# Nanobody design against an OsmC family protein

Target, an OsmC family protein from Limosilactobacillus: MGDSEWAIKNQAREHTFMCDTIKSDGQETGPNPVEYLTGAVNSCVTMSAGMVIKSHQLAIKNFHLTTSATTKDLGHSQSIVTKMHLQVAMDTDLSKEEQQSFVDHVLAVSTVYQTVAKAVAMTVTIAE

Starting nanobody, numbered sequentially along the chain: EVQLVESGGGLVQAGGSLRLSCVASGITISGHIMAWYRQPPGNERDWVATITRRRTNYADSVKGRFTVSRDNAKNTLYLQMNSLEPEDTATYYCWDLKADIWGQGTLVTVSS

Structure prediction before any mutation:
Amino acid sequence: MGDSEWAIKNQAREHTFMCDTIKSDGQETGPNPVEYLTGAVNSCVTMSAGMVIKSHQLAIKNFHLTTSATTKDLGHSQSIVTKMHLQVAMDTDLSKEEQQSFVDHVLAVSTVYQTVAKAVAMTVTIAE
Amino acid sequence: EVQLVESGGGLVQAGGSLRLSCVASGITISGHIMAWYRQPPGNERDWVATITRRRTNYADSVKGRFTVSRDNAKNTLYLQMNSLEPEDTATYYCWDLKADIWGQGTLVTVSS
């Protein structure tokens, strides 16, 4: 199962990246397609957070986002991502209400998040 | 309808003072993250100050001269501008993070 027969090489401009299937021996050569989808959401939201913090000079450090997805088996070799959960952590003296307002704003300006949210149920929590 | 309306701009001599107001309607601004920005003629909008519950941060170019305050009873954010310089000439805007809205701006002109 170390065979890369199912590995897909992608290219975006001059950048390349590997996509593969999950393998029982852990020898896959890259994330699977659903992991790339959650990664795209994670990346867009994190970049948007960085821009908002810089633009408004917010006292927020160590912004960290973990995104997980839930799939549903539809039968007939079909499945779909039905839900995504975003877990947010940050070091800040903002109140919880201010942290929520910040996160809501970041999500609103995040292109990939807003696009995925049209098809996927999104939930977001801020760690204590 | 949610609105922010800035006022108090005008012509002032260098070394003078002005107090800008940002009156909110349709929302209560108490506890909101808010900011002041300014746009000099022909230039991009620059950050001036941000207020949160715990603190107010200022751009280096205005520290010690500008002060942000909030009157919750009047639903109004203020920018007190002292020791004004010609380079402070700009249209000043307030912004509310939660509503993600800007006011229409108020023009400040500082003559030498």
């Amino acid at each position: 199962m170390g065979d890369s027969e199912w590995a897909i090489k992608n290219q975006a401009r001059e950048h390349t990246f590997m996509c593969d299937t999950i393998k029982s021996d852990g020898q896959e050569t890259g994330p699977n397609p659903v992991e790339y989808l959650t990664g795209a959401v994670n990346s867009c939201v994190t970049m948007s957070a960085g821009m908002v913090i810089k633009s408004h000079q917010l006292a927020i450090k160590n912004f960290h986002l973990t995104t997980s997805a839930t799939t549903k088996d539809l039968g007939h070799s079909q499945s779909i991502v039905t839900k995504m959960h975003l877990q947010v952590a940050m070091d800040t003296d903002l109140s919880k209400e201010e942290q929520q307002s910040f996160v809501d704003h970041v999500l609103a300006v995040s292109t990939v998040y807003q696009t995925v949210a049209k098809a996927v149920a999104m939930t977001v929590t801020i760690a204590e | 309808e949610v609105q922010l309306v800035e006022s108090g701009g005008g012509l002032v001599q260098a070394g003078g003072s002005l107090r800008l107001s940002c009156v909110a309607s349709g929302i209560t601004i108490s506890g909101h993250i808010m900011a002041w920005y300014r746009q000099p003629p022909g230039n991009e909008r620059d950050w001036v100050a941000t207020i949160t519950r715990r603190r107010t941060n200022y751009a280096d170019s205005v520290k010690g001269r500008f002060t942000v305050s909030r009157d919750n009873a009047k639903n109004t954010l203020y920018l007190q501008m002292n020791s004004l310089e010609p380079e402070d000439t700009a249209t000043y805007y307030c912004w509310d993070l939660k509503a993600d809205i800007w006011g229409q701006g108020t023009l400040v002109t500082v003559s030498s």

Every structure and binding outcome described here is a computed prediction, not a measurement.

## CDR3 and CDR1 along the target helices

As a variant of the starting nanobody, which serves as the baseline, W95->L is predicted to be a far weaker binder. Binder W95 in CDR3 rests against target H56, which the smaller leucine hardly reaches. Binder L97 also picks up H56 while losing target S101, so removing the large ring seems to disturb the neighboring packing. The baseline is unchanged.

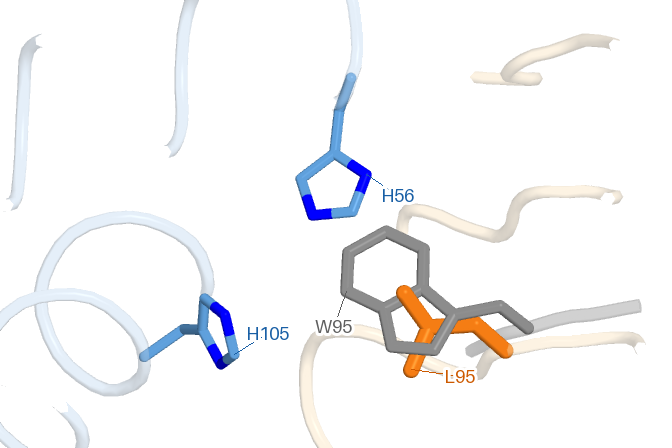
W95->L beside target H56 and H105, with the old side chain in gray, the new one in orange and target residues in blue. The close-ups each come from a single predicted structure, whose polar contacts are dashed; a bond that most other predictions lack is treated as absent in the text.

Under I33->M/L97->K, predicted binding is much worse. In the baseline, binder I33 in CDR1 lies against target L94 and E98, and binder L97 against target S101 and H105. The design cannot be placed reliably on the target and is dropped. Burying a lysine charge may be costly, but its effect cannot be separated from that of the methionine.

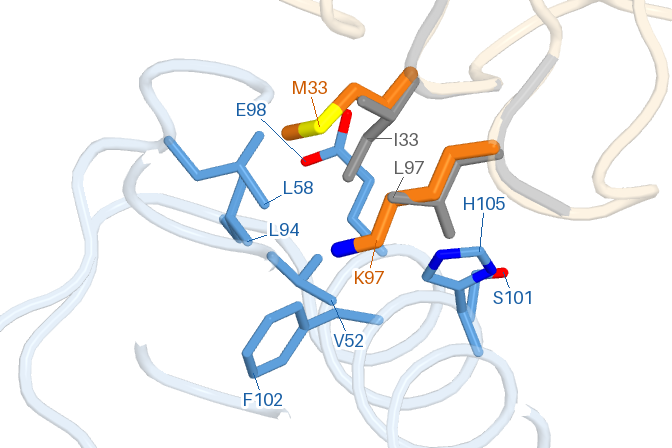
I33->M/L97->K laid onto the baseline pose, with target L94, E98, S101 and H105.

The L97->V design's affinity is estimated to be far below that of the baseline. The leucine's packing on target S101 and H105 gives way to an uncertain binding mode. Valine is still hydrophobic but is shorter and branches closer to the backbone, suggesting that reach and shape matter here. Binder L97 stays.

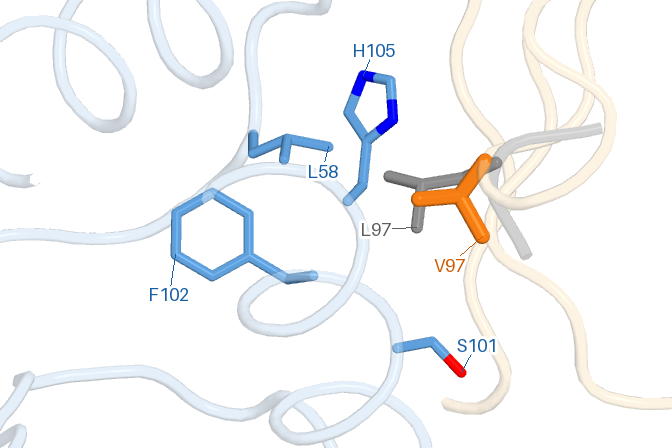
L97->V among target L58, S101, F102 and H105.

There is reason to expect that I33->V/L97->F makes binding much weaker. The design shortens the side chain facing target L94 and E98 and enlarges the one facing target S101 and H105. No dependable complex emerges to show which replacement is responsible, and the pair is set aside.

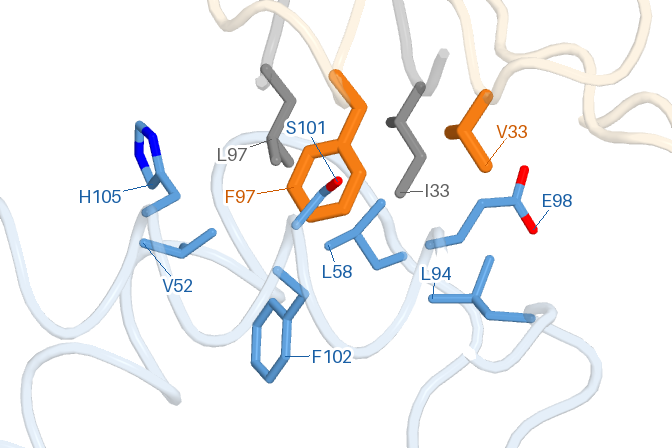
I33->V/L97->F with target L94, E98, S101 and H105.

## CDR2 and CDR3 across the target loops and helix

The predicted affinity for R53->Q shows no real departure from the baseline. Binder R53 in CDR2 hydrogen-bonds to target E98 through its backbone, an interaction that glutamine preserves. The glutamine also packs against E98 and bonds to target S95, but these additions bring no evident gain, so the arginine remains.

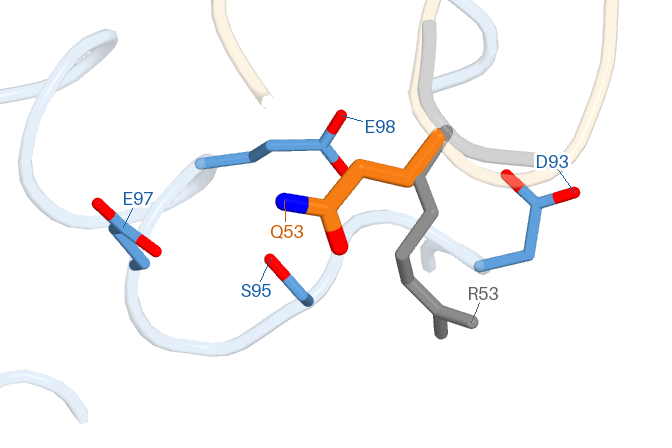
R53->Q near target D93, S95, E97 and E98.

Our calculations indicate that T52->M/L97->N strongly disfavors complex formation. Binder T52 normally sits against target L94, and binder L97 against target S101 and H105. The design has no well-defined pose and is not kept. A short polar asparagine may be a poor stand-in for leucine, although the longer methionine could also interfere.

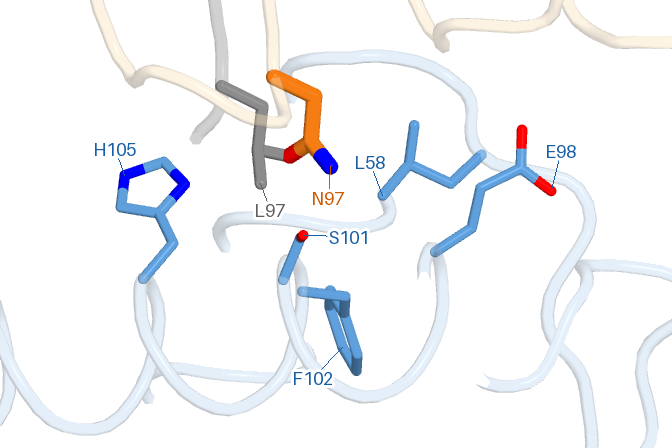
L97->N with target S101, F102 and H105.

As a variant of the baseline, T50->L is modelled as a weaker binder. The hydroxyl of binder T50 hydrogen-bonds to the backbone of target H56. Leucine cannot make that bond and leans on target L58 instead. The hydrophobic contact apparently does not repay the loss, and the threonine stays.

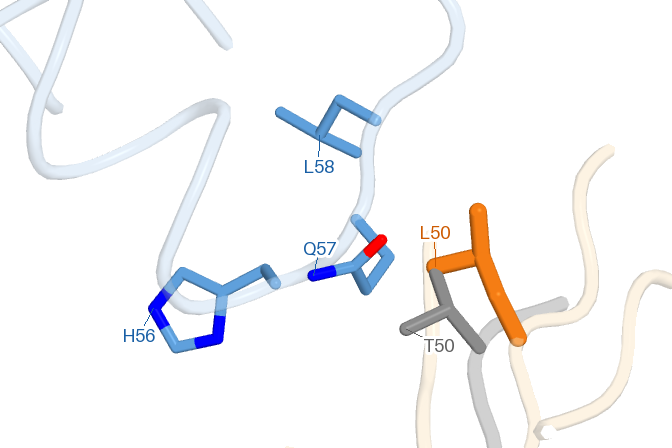
T50->L beside target H56, Q57 and L58.

Under R54->Q/D100->Y, computed binding is far worse. Binder R54 lies against target D93 and binder D100 against target H105, but the design settles into no clear arrangement. Losing a positive charge near an aspartate and crowding the helix with a ring are both possible causes. Neither replacement is adopted.

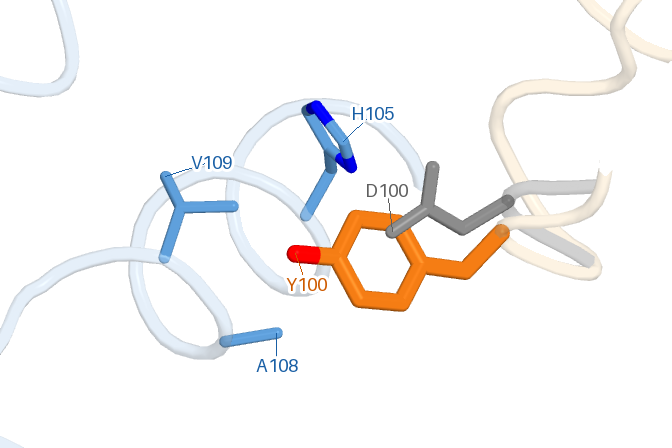
D100->Y near target H105, A108 and V109.

The affinity of R53->D/K98->Y is estimated to be much lower than the baseline's. The backbone bond from binder R53 to target E98 and the packing of binder K98 on target S101 cannot be followed into the design, whose placement is unreliable. Aspartate may be repelled by the acidic target residues D93 and E98, though the tyrosine could share the blame. The baseline stands.

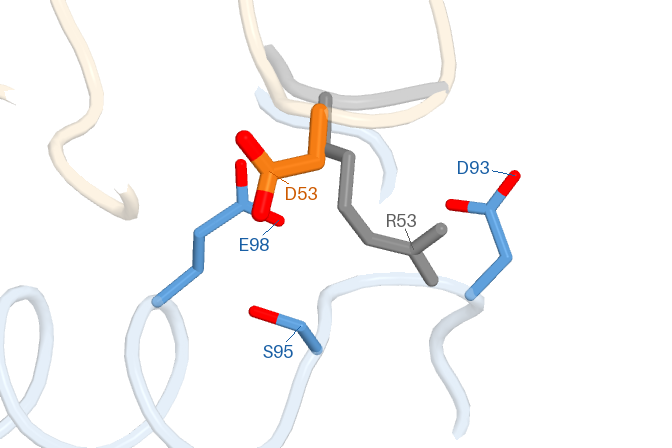
R53->D near target D93, S95 and E98.

## CDR3 between target H56 and H105

There is reason to expect that W95->L/L97->F makes binding stronger. Binder position 95 gives up its packing on target H56 and only grazes target H105. Where binder L97 meets just target S101 and H105, F97 also reaches target V52, H56 and F102, bridging both helices, and forms a backbone-to-backbone hydrogen bond with H105.

The rest of the interface adjusts. Binder I33 trades target L94 for target F102 and a backbone bond to target S101, and binder W47 gains target S55. Binder Y37 and T50 lose their bonds to the backbones of target S55 and H56, respectively. Since W95->L fares badly alone, as does L97->F alongside I33->V, one reading is that the smaller residue at 95 makes room for the ring at 97. This design becomes the baseline.

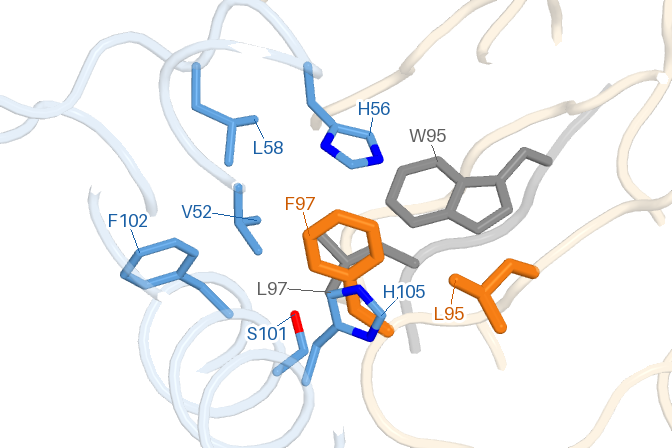
W95->L/L97->F among target V52, H56, S101, F102 and H105.

The predicted affinity for F97->D shows a steep decline from the new baseline. The ring spanning the two target helices is gone, and no credible complex remains. A short, charged carboxylate is probably ill suited to the nonpolar surface of target V52 and F102. Binder F97 is retained.

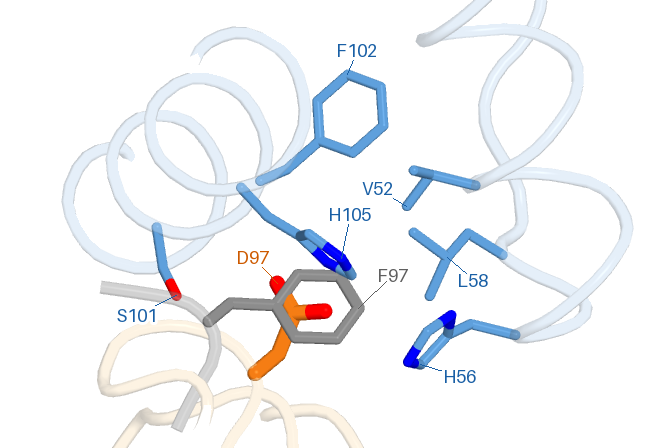
F97->D among target V52, H56, S101, F102 and H105.

Our calculations indicate that A99->V favors complex formation. Neither alanine nor valine at this CDR3 position touches the target consistently, so the contacts do not explain the gain. A branched side chain might restrict the loop's movement, but that is conjecture. V99 joins the baseline.

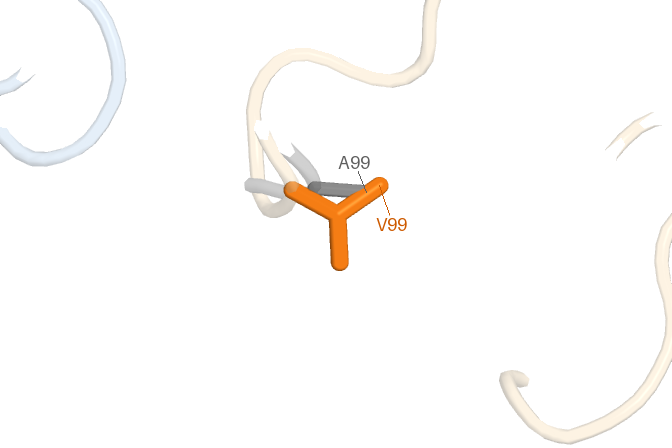
A99->V in the binder, with no target residue close enough to be drawn.

## CDR1 and CDR2 around target Q57 and the acidic patch

As a variant of the baseline, G31->R/N57->D is predicted to be a weaker binder. Binder G31 makes a backbone-to-backbone hydrogen bond with target E98, which arginine exchanges for packing and a salt bridge with target E97. Binder position 57 touches target Q57 either way. Elsewhere, binder H32 loses its packing on target E97, and binder R55 its salt bridge to target D93. The new ion pair seems not to cover these losses, and the design is dropped.

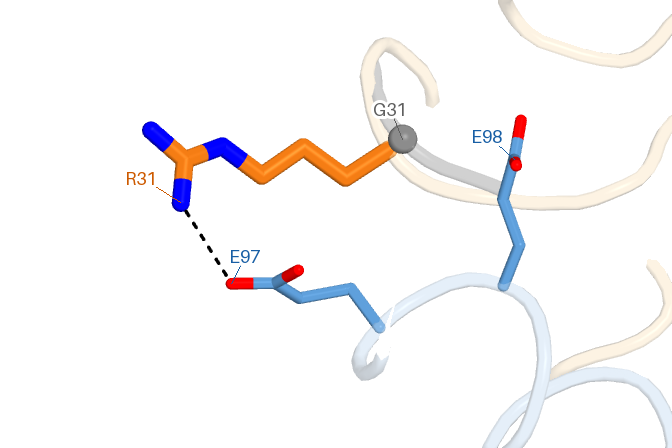
G31->R beside target E97 and E98.

Under Y58->N, modelled binding is essentially unaffected. Binder Y58 bonds to target Q57 through its backbone, whereas asparagine only brushes that residue. Binder R55 loses contact with target A59, while binder R54 gains a salt bridge to target D93. These shifts may roughly cancel, and the baseline keeps its tyrosine.

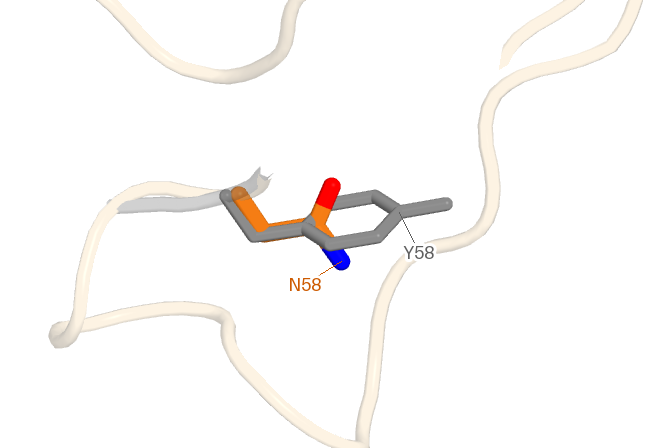
Y58->N in the binder, with no target residue near enough to be drawn.

The R53->F/R54->Q design's affinity is estimated to be lower than that of the baseline. Locally, the backbone bond to target E98 and the packing on target D93 both survive. Further off, binder I33 gains target L94 and binder K98 gains target S101, but binder F97 loses target F102 and its backbone bond with target H105. The decline may reflect that looser seating, or the removal of two positive charges beside an acidic patch. Both arginines stay.

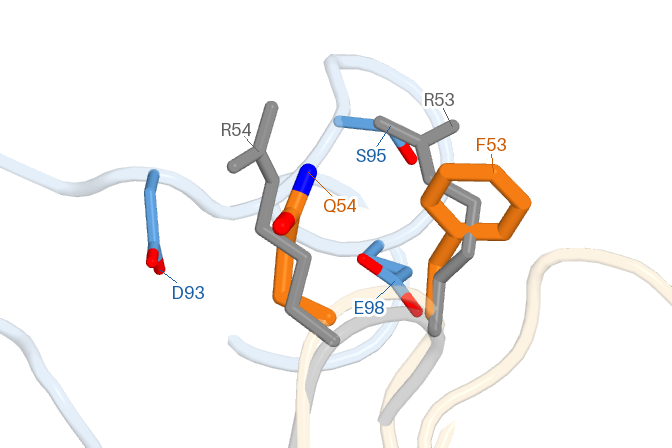
R53->F/R54->Q near target D93, S95 and E98.

## The packed center and its polar edges

There is reason to expect that I33->R/F97->Y makes binding far weaker. In the baseline, binder I33 contacts target L58, E98 and F102, and binder F97 shares the F102 surface. Adding a charge and a hydroxyl to this largely nonpolar region is plausibly unfavorable, but the design yields no trustworthy pose to confirm it and is discarded.

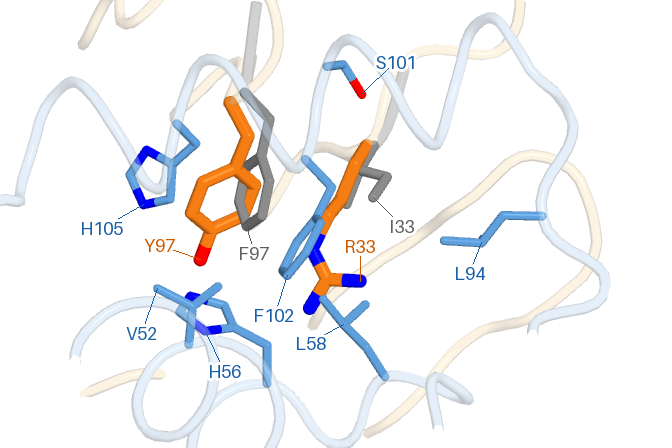
I33->R/F97->Y laid onto the baseline pose, with target V52, H56, L58, F102 and H105.

The predicted affinity for T50->R/L95->F shows a large decline from the baseline. Binder T50 only skims target H56 and L58, as binder L95 does target H105. Enlarging both leaves the binding mode unresolved, which suggests that light contact need not mean spare room. The baseline is unchanged.

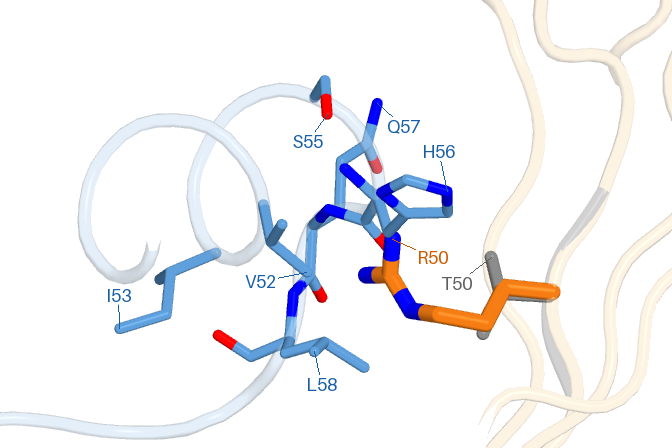
T50->R laid onto the baseline pose, with target S55, H56, Q57 and L58.

Our calculations indicate that T50->N/D100->N favors complex formation. Binder N50 restores the hydrogen bond to the backbone of target H56 that threonine makes in the starting nanobody. Binder D100 packs only against target A108, while N100 keeps that contact and adds packing and a hydrogen bond with target H105. Compact amides that can both donate and accept hydrogen bonds seem to suit these sites, although their separate contributions are unknown. Both enter the baseline.

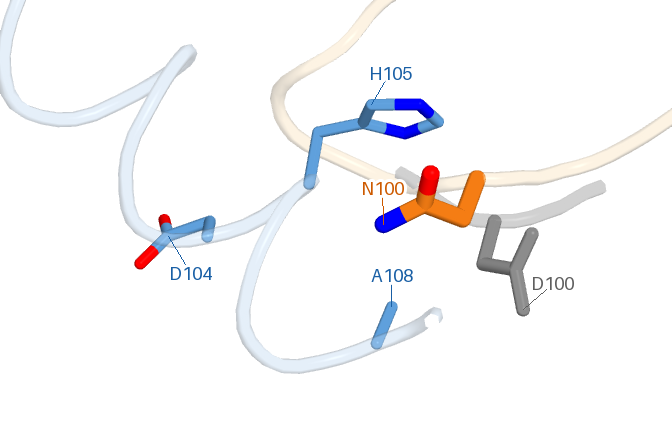
D100->N beside target D104, H105 and A108.

As a variant of this baseline, G31->D/N100->F is expected to be a much weaker binder. It alters the glycine bonded to the backbone of target E98 and the amide bonded to target H105, and no reliable complex results. Aspartate may be repelled by target E97 and E98, and phenylalanine may be too bulky against the helix. The design is not kept.

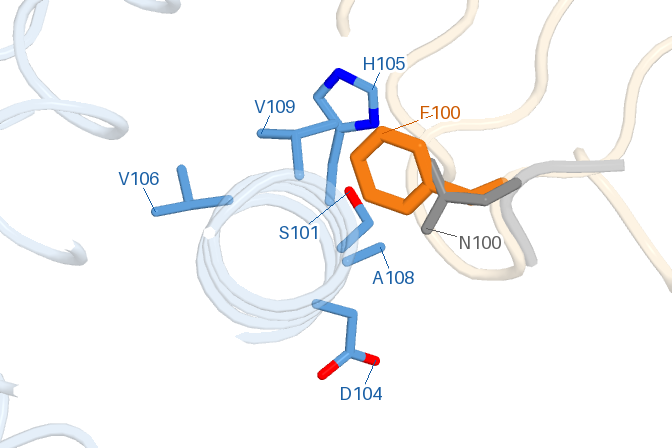
N100->F laid onto the baseline pose, with target D104, H105, A108 and V109.

## The whole interface

The best design overall carries T50->N/W95->L/L97->F/A99->V/D100->N. It is predicted to bind far better than the starting nanobody, and its interface is modelled with confidence.

Final nanobody: EVQLVESGGGLVQAGGSLRLSCVASGITISGHIMAWYRQPPGNERDWVANITRRRTNYADSVKGRFTVSRDNAKNTLYLQMNSLEPEDTATYYCLDFKVNIWGQGTLVTVSS

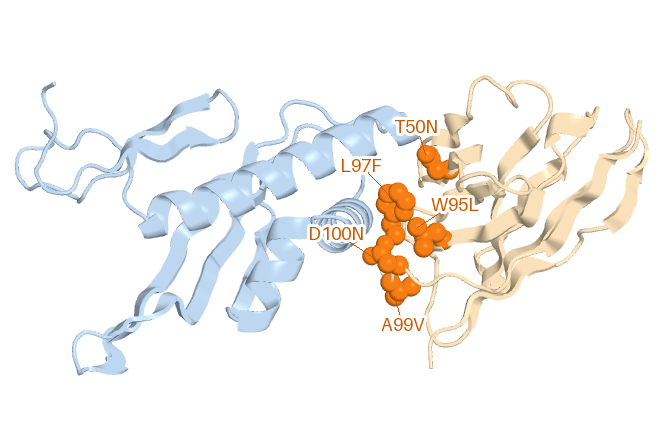
The final complex, with the target in pale blue, the binder in pale orange and side chains that differ from the start as orange spheres.

The predictions favor a hydrophobic center, with binder F97 spanning target V52, H56, S101 and H105, and binder I33 against target L58 and F102. The phenylalanine is favored together with leucine at binder position 95, so the two are best treated as a pair. Framework residues Y37 and W47 of the binder add aromatic packing around target H56, and valine is preferred to alanine at binder position 99 despite lacking a steady contact.

Around this center, the predictions favor compact hydrogen-bonding residues: binder N50 for the backbone of target H56, binder N100 for target H105, and binder G31 for the backbone of target E98. Positive side chains complement the acidic surface, with binder R55 pairing with target D93 and binder K98 with target D104. The binder tolerates glutamine at 53 and asparagine at 58.

The clearest things to avoid in the binder are valine or aspartate at 97, leucine in place of a hydrogen-bonding residue at 50, and leucine at 95 without the ring at 97. On the less direct evidence of paired replacements, the predictions also disfavor aromatic rings at 100, departures from isoleucine at 33, and acidic residues facing target D93, E97 and E98.